Client: A lysine in a threonine-rich loop stands out at this site on our target, an AMP-binding enzyme from Burkholderiaceae.

The target sequence: PPPPPPLKKKLVDGAGEVVPVGEKGELCTKGYSVMLGYWDDEAKTAESVVDGWMRTGDLATFDADGYCNIVGRVKDMLIRGGENVYPREIEEFLFRHPKVQAVNVFGVPDPKYGEEVCAWIVLKPGQQATEEEIRAFCQGQIAHYKIPRYIRFVPEMPMTVTGKVQKFIMRERMIEELKLTVTATA

The starting minibinder, 70 residues long: STPDYLIAAEDDDGDIDLLFVWIGDDYIYVWIYNDGGFKYLRFPNGSDEFDEFLRELRRQYKRVQIFRLH

Consultant: That is the target's Lys164. Every structure and every gain, loss or tie here is computed rather than measured. All mutations are in the binder, and each mutant is compared with the working design, the best so far.

Client: What verdict would you give methionine in place of Leu18, phenylalanine in place of Tyr61 and methionine in place of Leu69?

Consultant: Neutral; predicted binding is flat, so we keep the starting design. Strand residue 18 leaves target Met54, while loop residue 69 stays against target Met35. Loop residue 61 loses its hydrogen bonds to target Thr160 and Thr162 but touches both, suggesting the ring may suffice.

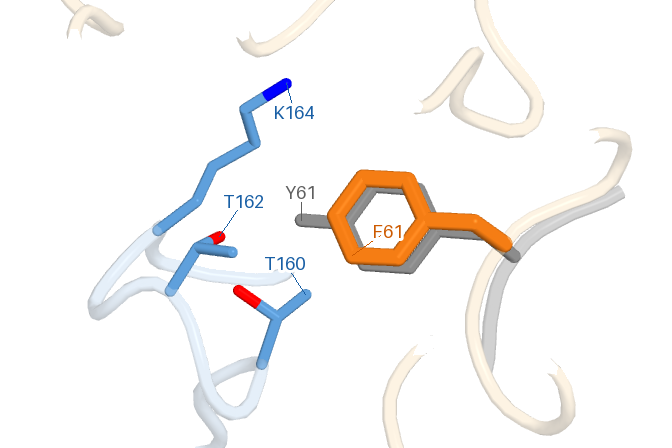
Phenylalanine in place of Tyr61 near target Thr160, Thr162 and Lys164, with the old side chain gray, the new orange and target residues blue. Only one of the repeated predictions is pictured each time, with dashes for its possible hydrogen bonds; only those that persist from model to model count as bonds in the text.

Client: Do tyrosine in place of Leu18 and arginine in place of Tyr40 cost us binding?

Consultant: Yes, predicted binding falls sharply. These strand residues normally meet target Met54 and Pro1. The mutant has no reliable placement, so contacts cannot tell us which mutation is responsible.

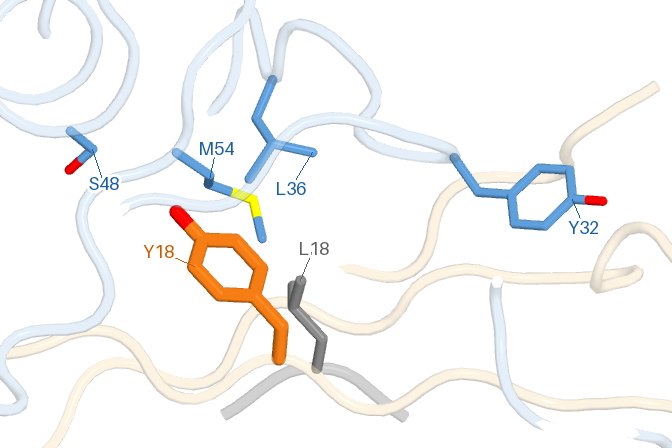
Tyrosine in place of Leu18, with target Tyr32, Leu36 and Met54.

Client: How would you categorise tyrosine in place of Asp12 with glutamate in place of Gln65?

Consultant: Affinity-enhancing, as predicted, and this becomes the working design. Loop residue 12 still meets target Phe168, plausibly a better partner for a ring than for a carboxylate. Strand residue 65 stays against target Trp39, and binder Asp13 gains a salt bridge to target Arg171. Either mutation could be responsible.

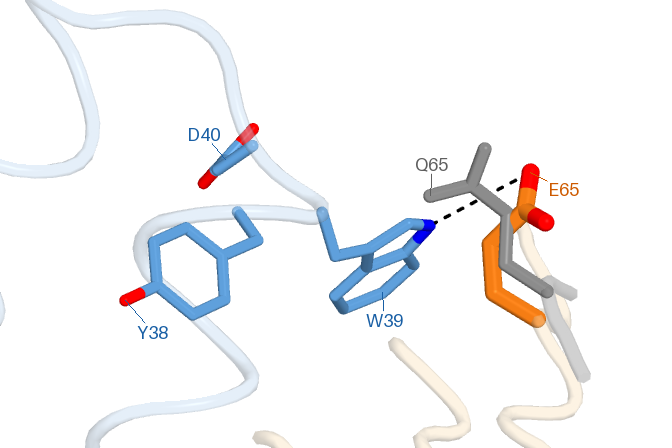
Glutamate in place of Gln65, with target Tyr38, Trp39 and Asp40.

Client: Your verdict on histidine in place of Glu10?

Consultant: Unfavourable; predicted binding goes down. The first-strand glutamate rests against target Trp39, whereas histidine finds no lasting partner. Binder Ile16 and Arg63 also lose that tryptophan, so the whole patch seems to loosen.

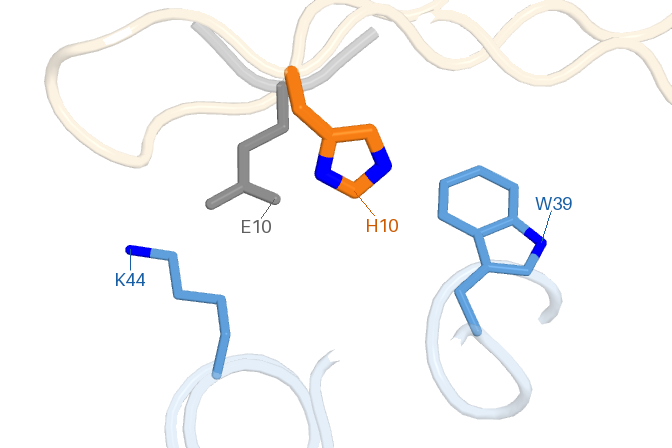
Histidine in place of Glu10, with target Trp39 and Lys44.

Client: Does leucine in place of Trp31 cost anything?

Consultant: Yes, the model loses binding. This third-strand tryptophan covers target Pro3 and Pro4 and hydrogen-bonds to the Pro2 backbone. Leucine reaches Pro4 and Pro5 but offers neither a donor nor the aromatic face that prolines tend to like.

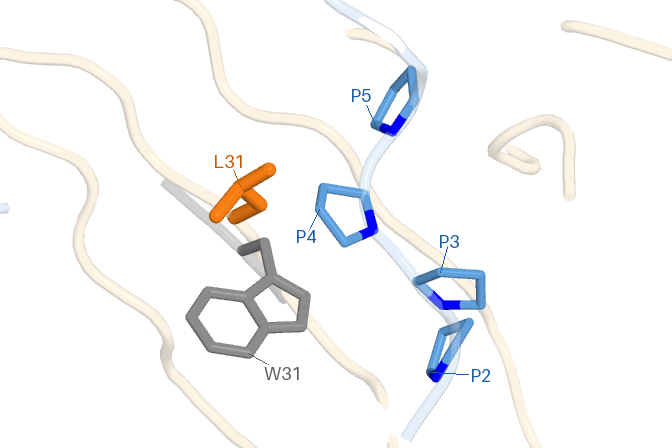
Leucine in place of Trp31, with target Pro2 through Pro5.

Client: Categorise glutamine in place of Asp15, leucine in place of Ile16 and glutamate in place of Arg63.

Consultant: Affinity-enhancing in the prediction, and all three join the working design. On the second strand, Gln15 trades a salt bridge with target Arg73 for hydrogen bonds to both Arg73 and Asp58, as an amide can donate and accept. Leu16 reaches target Met54 and forms a backbone-to-backbone hydrogen bond with Thr56. Last-strand residue 63 leaves target Trp39 and Asp40 for a salt bridge with Lys44. The credit belongs to the group.

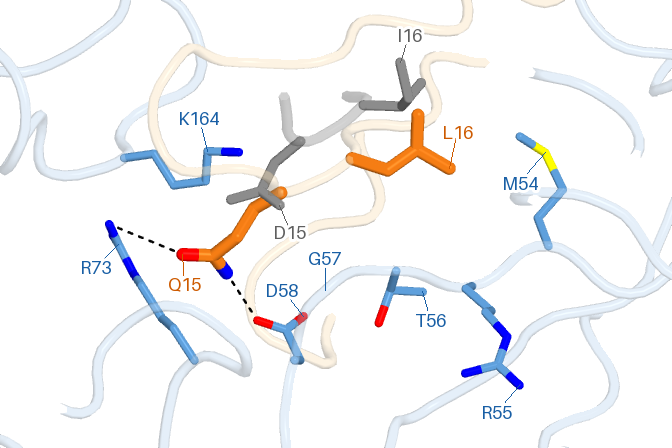
Glutamine in place of Asp15 and leucine in place of Ile16, with target Met54, Thr56, Asp58 and Arg73.

Client: What is the verdict on asparagine in place of Gln15?

Consultant: Unfavourable; expected binding drops. It still touches target Gly57 and Arg73, but the hydrogen bonds to Asp58 and Arg73 disappear. One carbon shorter, the amide probably cannot reach.

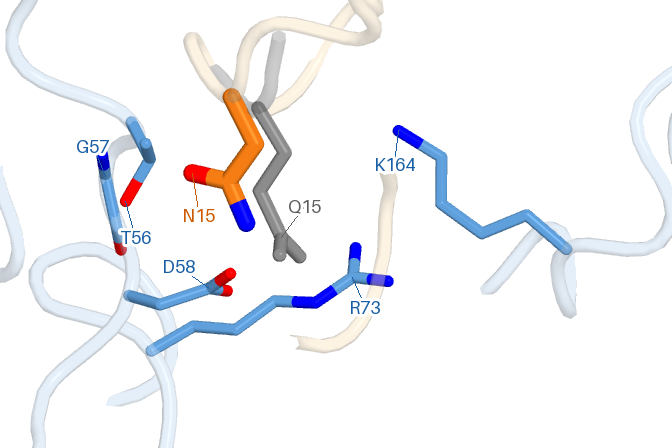
Asparagine in place of Gln15, with target Gly57, Asp58 and Arg73.

Client: Is there a cost to isoleucine in place of Leu57 with aspartate in place of Glu63?

Consultant: No cost; predicted binding holds, and the working design stands. Helix residue 57 keeps its hydrophobic contact with target Val161. Asp63 only grazes target Lys44, suggesting that salt bridge is dispensable.

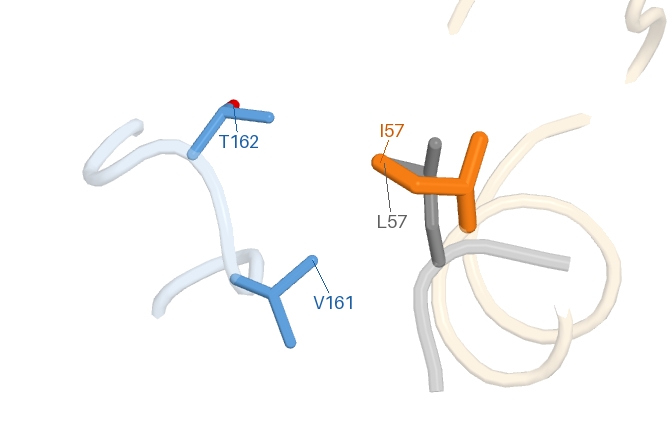
Isoleucine in place of Leu57, with target Val161 and Thr162.

Client: Where do you class valine in place of Tyr12 with lysine in place of Ile32?

Consultant: Strongly affinity-reducing, by prediction. Residue 12 still meets target Phe168 and strand residue 32 still meets target Thr162, but binder Asp13 loses target Arg73 and Lys167. The missing ring or the added charge could each be the cause.

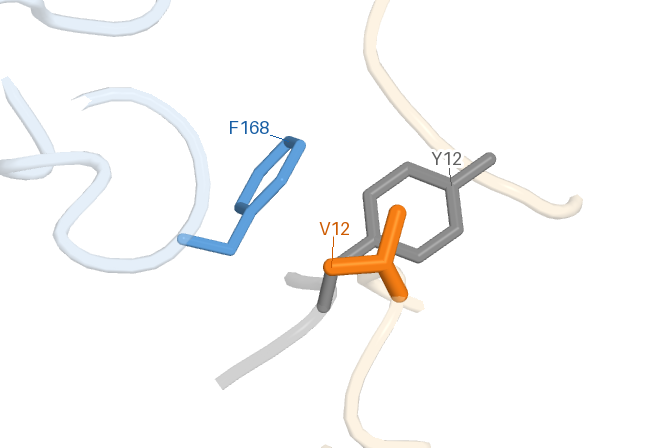
Valine in place of Tyr12, with target Phe168.

Client: What verdict does tyrosine in place of Asp17 get?

Consultant: Very unfavourable; predicted binding plunges, and no trustworthy arrangement emerges. The second-strand aspartate hydrogen-bonds to target Thr162 and pairs with Lys164. A bulky neutral ring cannot supply that charge and may not fit.

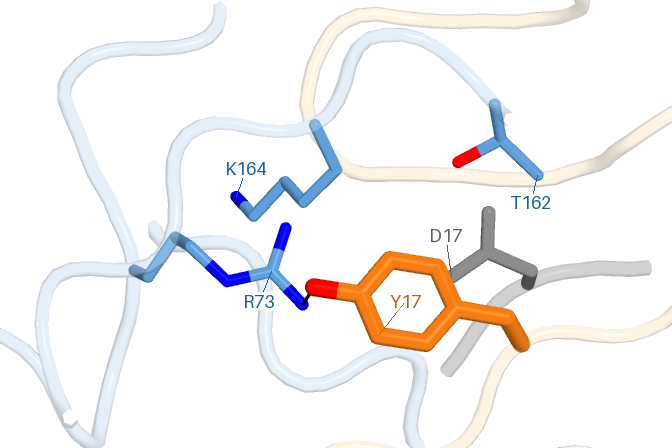
Tyrosine in place of Asp17, with target Arg73, Thr162 and Lys164.

Client: Do we lose binding with arginine in place of Glu10, glutamate in place of Phe53 and leucine in place of Tyr61?

Consultant: Yes, computed binding falls. Residue 10 exchanges a salt bridge with target Lys44 for a hydrogen bond to the Arg55 backbone. Helix residue 53 and loop residue 61 now merely brush target Val161 and Thr160. Losing two rings there may matter, though no mutation is isolated.

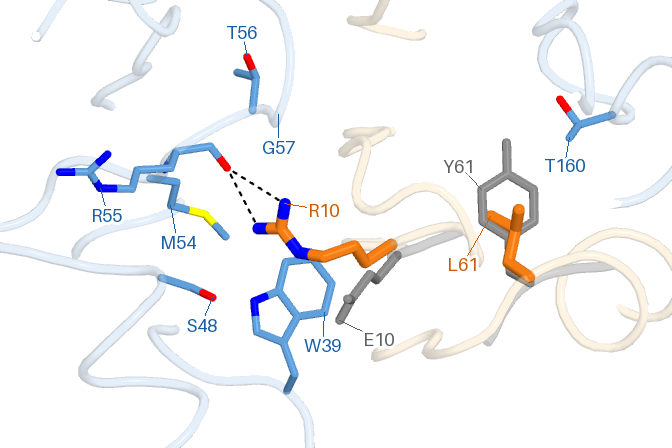
Arginine in place of Glu10 and leucine in place of Tyr61, with target Trp39, Arg55 and Thr160.

Client: Categorise phenylalanine in place of Tyr29, leucine in place of Phe38 and aspartate in place of Glu65.

Consultant: Affinity-reducing in the model. Strand residue 29 keeps target Pro1 and Pro2, and residue 65 moves from target Trp39 to a salt bridge with Lys44. Fourth-strand residue 38 keeps target Pro4 but loses Pro5 and Leu7, a plausible but unproven cause.

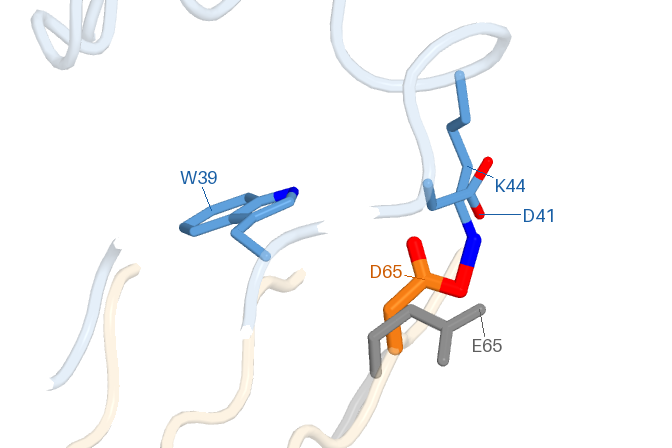
Aspartate in place of Glu65, with target Trp39, Asp41 and Lys44.

Client: Your verdict on glutamate in place of Asp35?

Consultant: Favourable; predicted binding goes up, and we carry it into the working design. This loop residue stays against target Lys164 and near the like-charged Asp58, but adds a salt bridge to Arg73. The extra reach probably explains the gain.

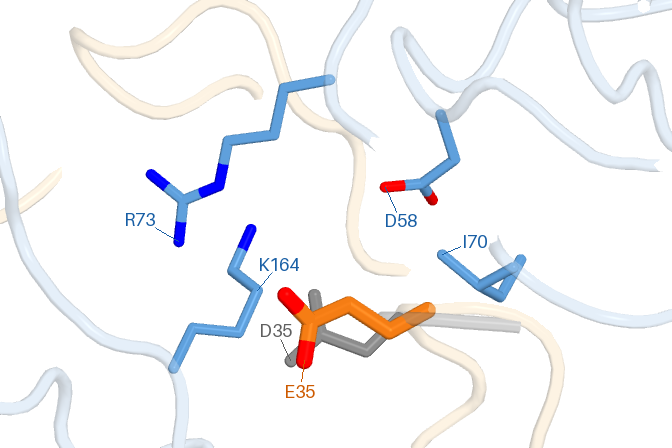
Glutamate in place of Asp35, with target Asp58, Arg73 and Lys164.

Client: Do aspartate in place of Tyr12 and aspartate in place of Asn34 cost anything?

Consultant: Yes, a great deal of predicted binding. Residue 12 still touches target Phe168, but binder Asp13 loses its backbone bonds there and at Lys167. Third-strand residue 34 loses its hydrogen bonds to target Thr162, perhaps because aspartate cannot donate. Both mutations may contribute.

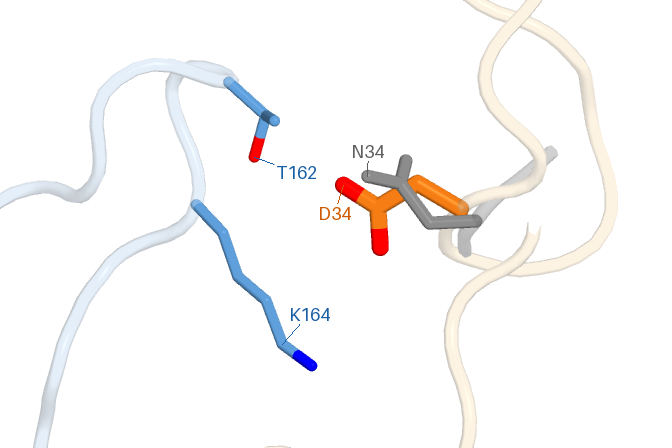
Aspartate in place of Asn34, with target Thr162 and Lys164.

Client: How do you class aspartate in place of Tyr33, leucine in place of Asn34 and aspartate in place of Glu65?

Consultant: Predicted to be strongly affinity-reducing, with no dependable binding geometry. The mutations remove a third-strand ring lying against target Leu7 and Lys9, and the amide bonding to Thr162. Glu65 has no stable partner by now, so I suspect the other two.

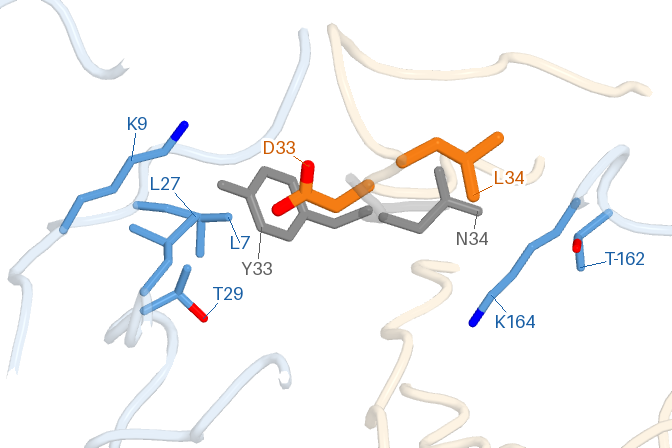
Aspartate in place of Tyr33 and leucine in place of Asn34, with target Leu7, Lys9, Thr162 and Lys164.

Client: What verdict on lysine in place of Asp13, isoleucine in place of Trp31 and lysine in place of Arg68?

Consultant: Very unfavourable; predicted binding drops steeply and the placement is uncertain. Loop residue Asp13 pairs with target Arg73, which lysine would likely repel. Trp31 covers the target's prolines, where leucine already fares worse. Last-strand Arg68 has no regular contact to lose.

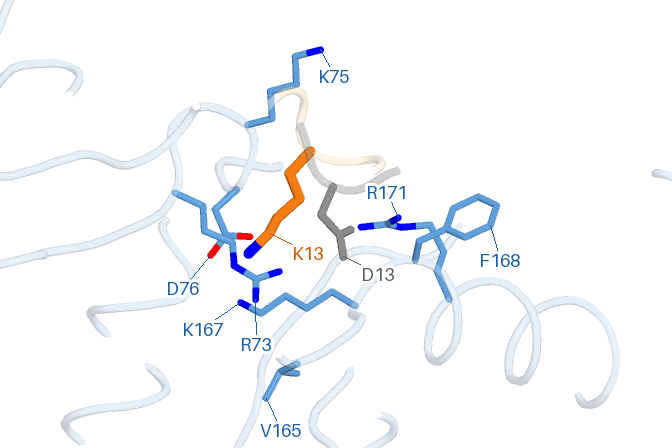
Lysine in place of Asp13, laid onto the earlier design's pose, with target Arg73, Lys167, Phe168 and Arg171.

Client: Is there a price for threonine in place of Phe20 with leucine in place of Trp22?

Consultant: Yes, a heavy predicted loss. On the second strand, residue 20 moves from target Pro5 to Leu7, residue 22 lets go of Pro2, and the binder shifts. The two rings together probably help hold it in position.

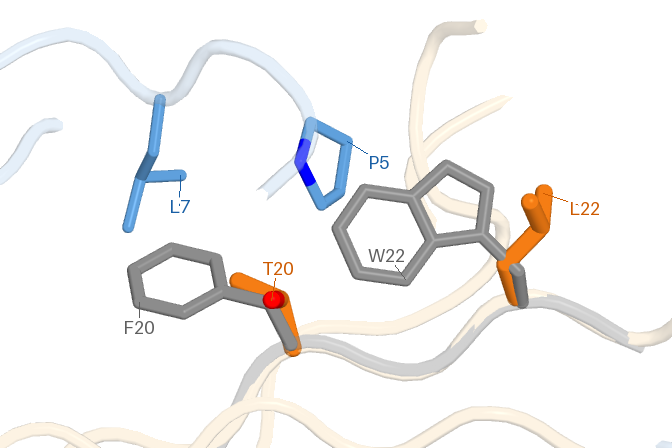
Threonine in place of Phe20 and leucine in place of Trp22, with the old binder laid onto the new pose, beside target Pro5 and Leu7.

Client: Categorise glutamine in place of Asn34 with proline in place of Arg68.

Consultant: Affinity-neutral by prediction, so the working design stays. Glutamine preserves the hydrogen bonds to target Thr162 and the contact with Lys164, suggesting the amide matters more than its length. Residue 68 remains without a steady partner.

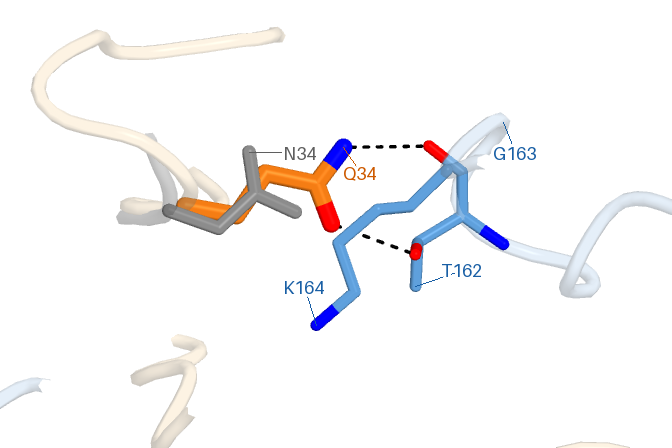
Glutamine in place of Asn34, with target Thr162, Gly163 and Lys164.

Client: Which design is best overall?

Consultant: The one carrying Tyr12, Gln15, Leu16, Glu35, Glu63 and Glu65. It is predicted to bind far better than the start, with a confidently modelled interface.

Its sequence: STPDYLIAAEDYDGQLDLLFVWIGDDYIYVWIYNEGGFKYLRFPNGSDEFDEFLRELRRQYKEVEIFRLH

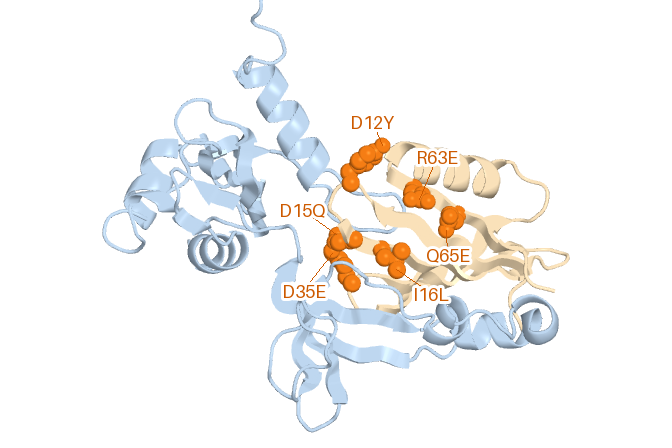
The final complex, with the target pale blue, the binder pale orange and side chains that differ from the start as orange spheres.

Client: What does this target want from a binder?

Consultant: The predictions favour aromatics along its N-terminal prolines, most clearly binder Trp31, and probably Phe20, Trp22 and Phe38. Around target Thr162 and Lys164, they favour binder Asp17 and an amide at 34. Near target Arg73, they prefer the reach of binder Gln15 and Glu35, alongside Asp13. Binder Tyr12 against target Phe168, Leu16 against Met54 and hydrophobic residues around Val161 also look useful, though their evidence comes from combined mutations.

They argue against shrinking those rings, shortening 15, putting tyrosine at 17 or histidine at 10, and, less certainly, losing the amide at 34 or reversing the charge at 13.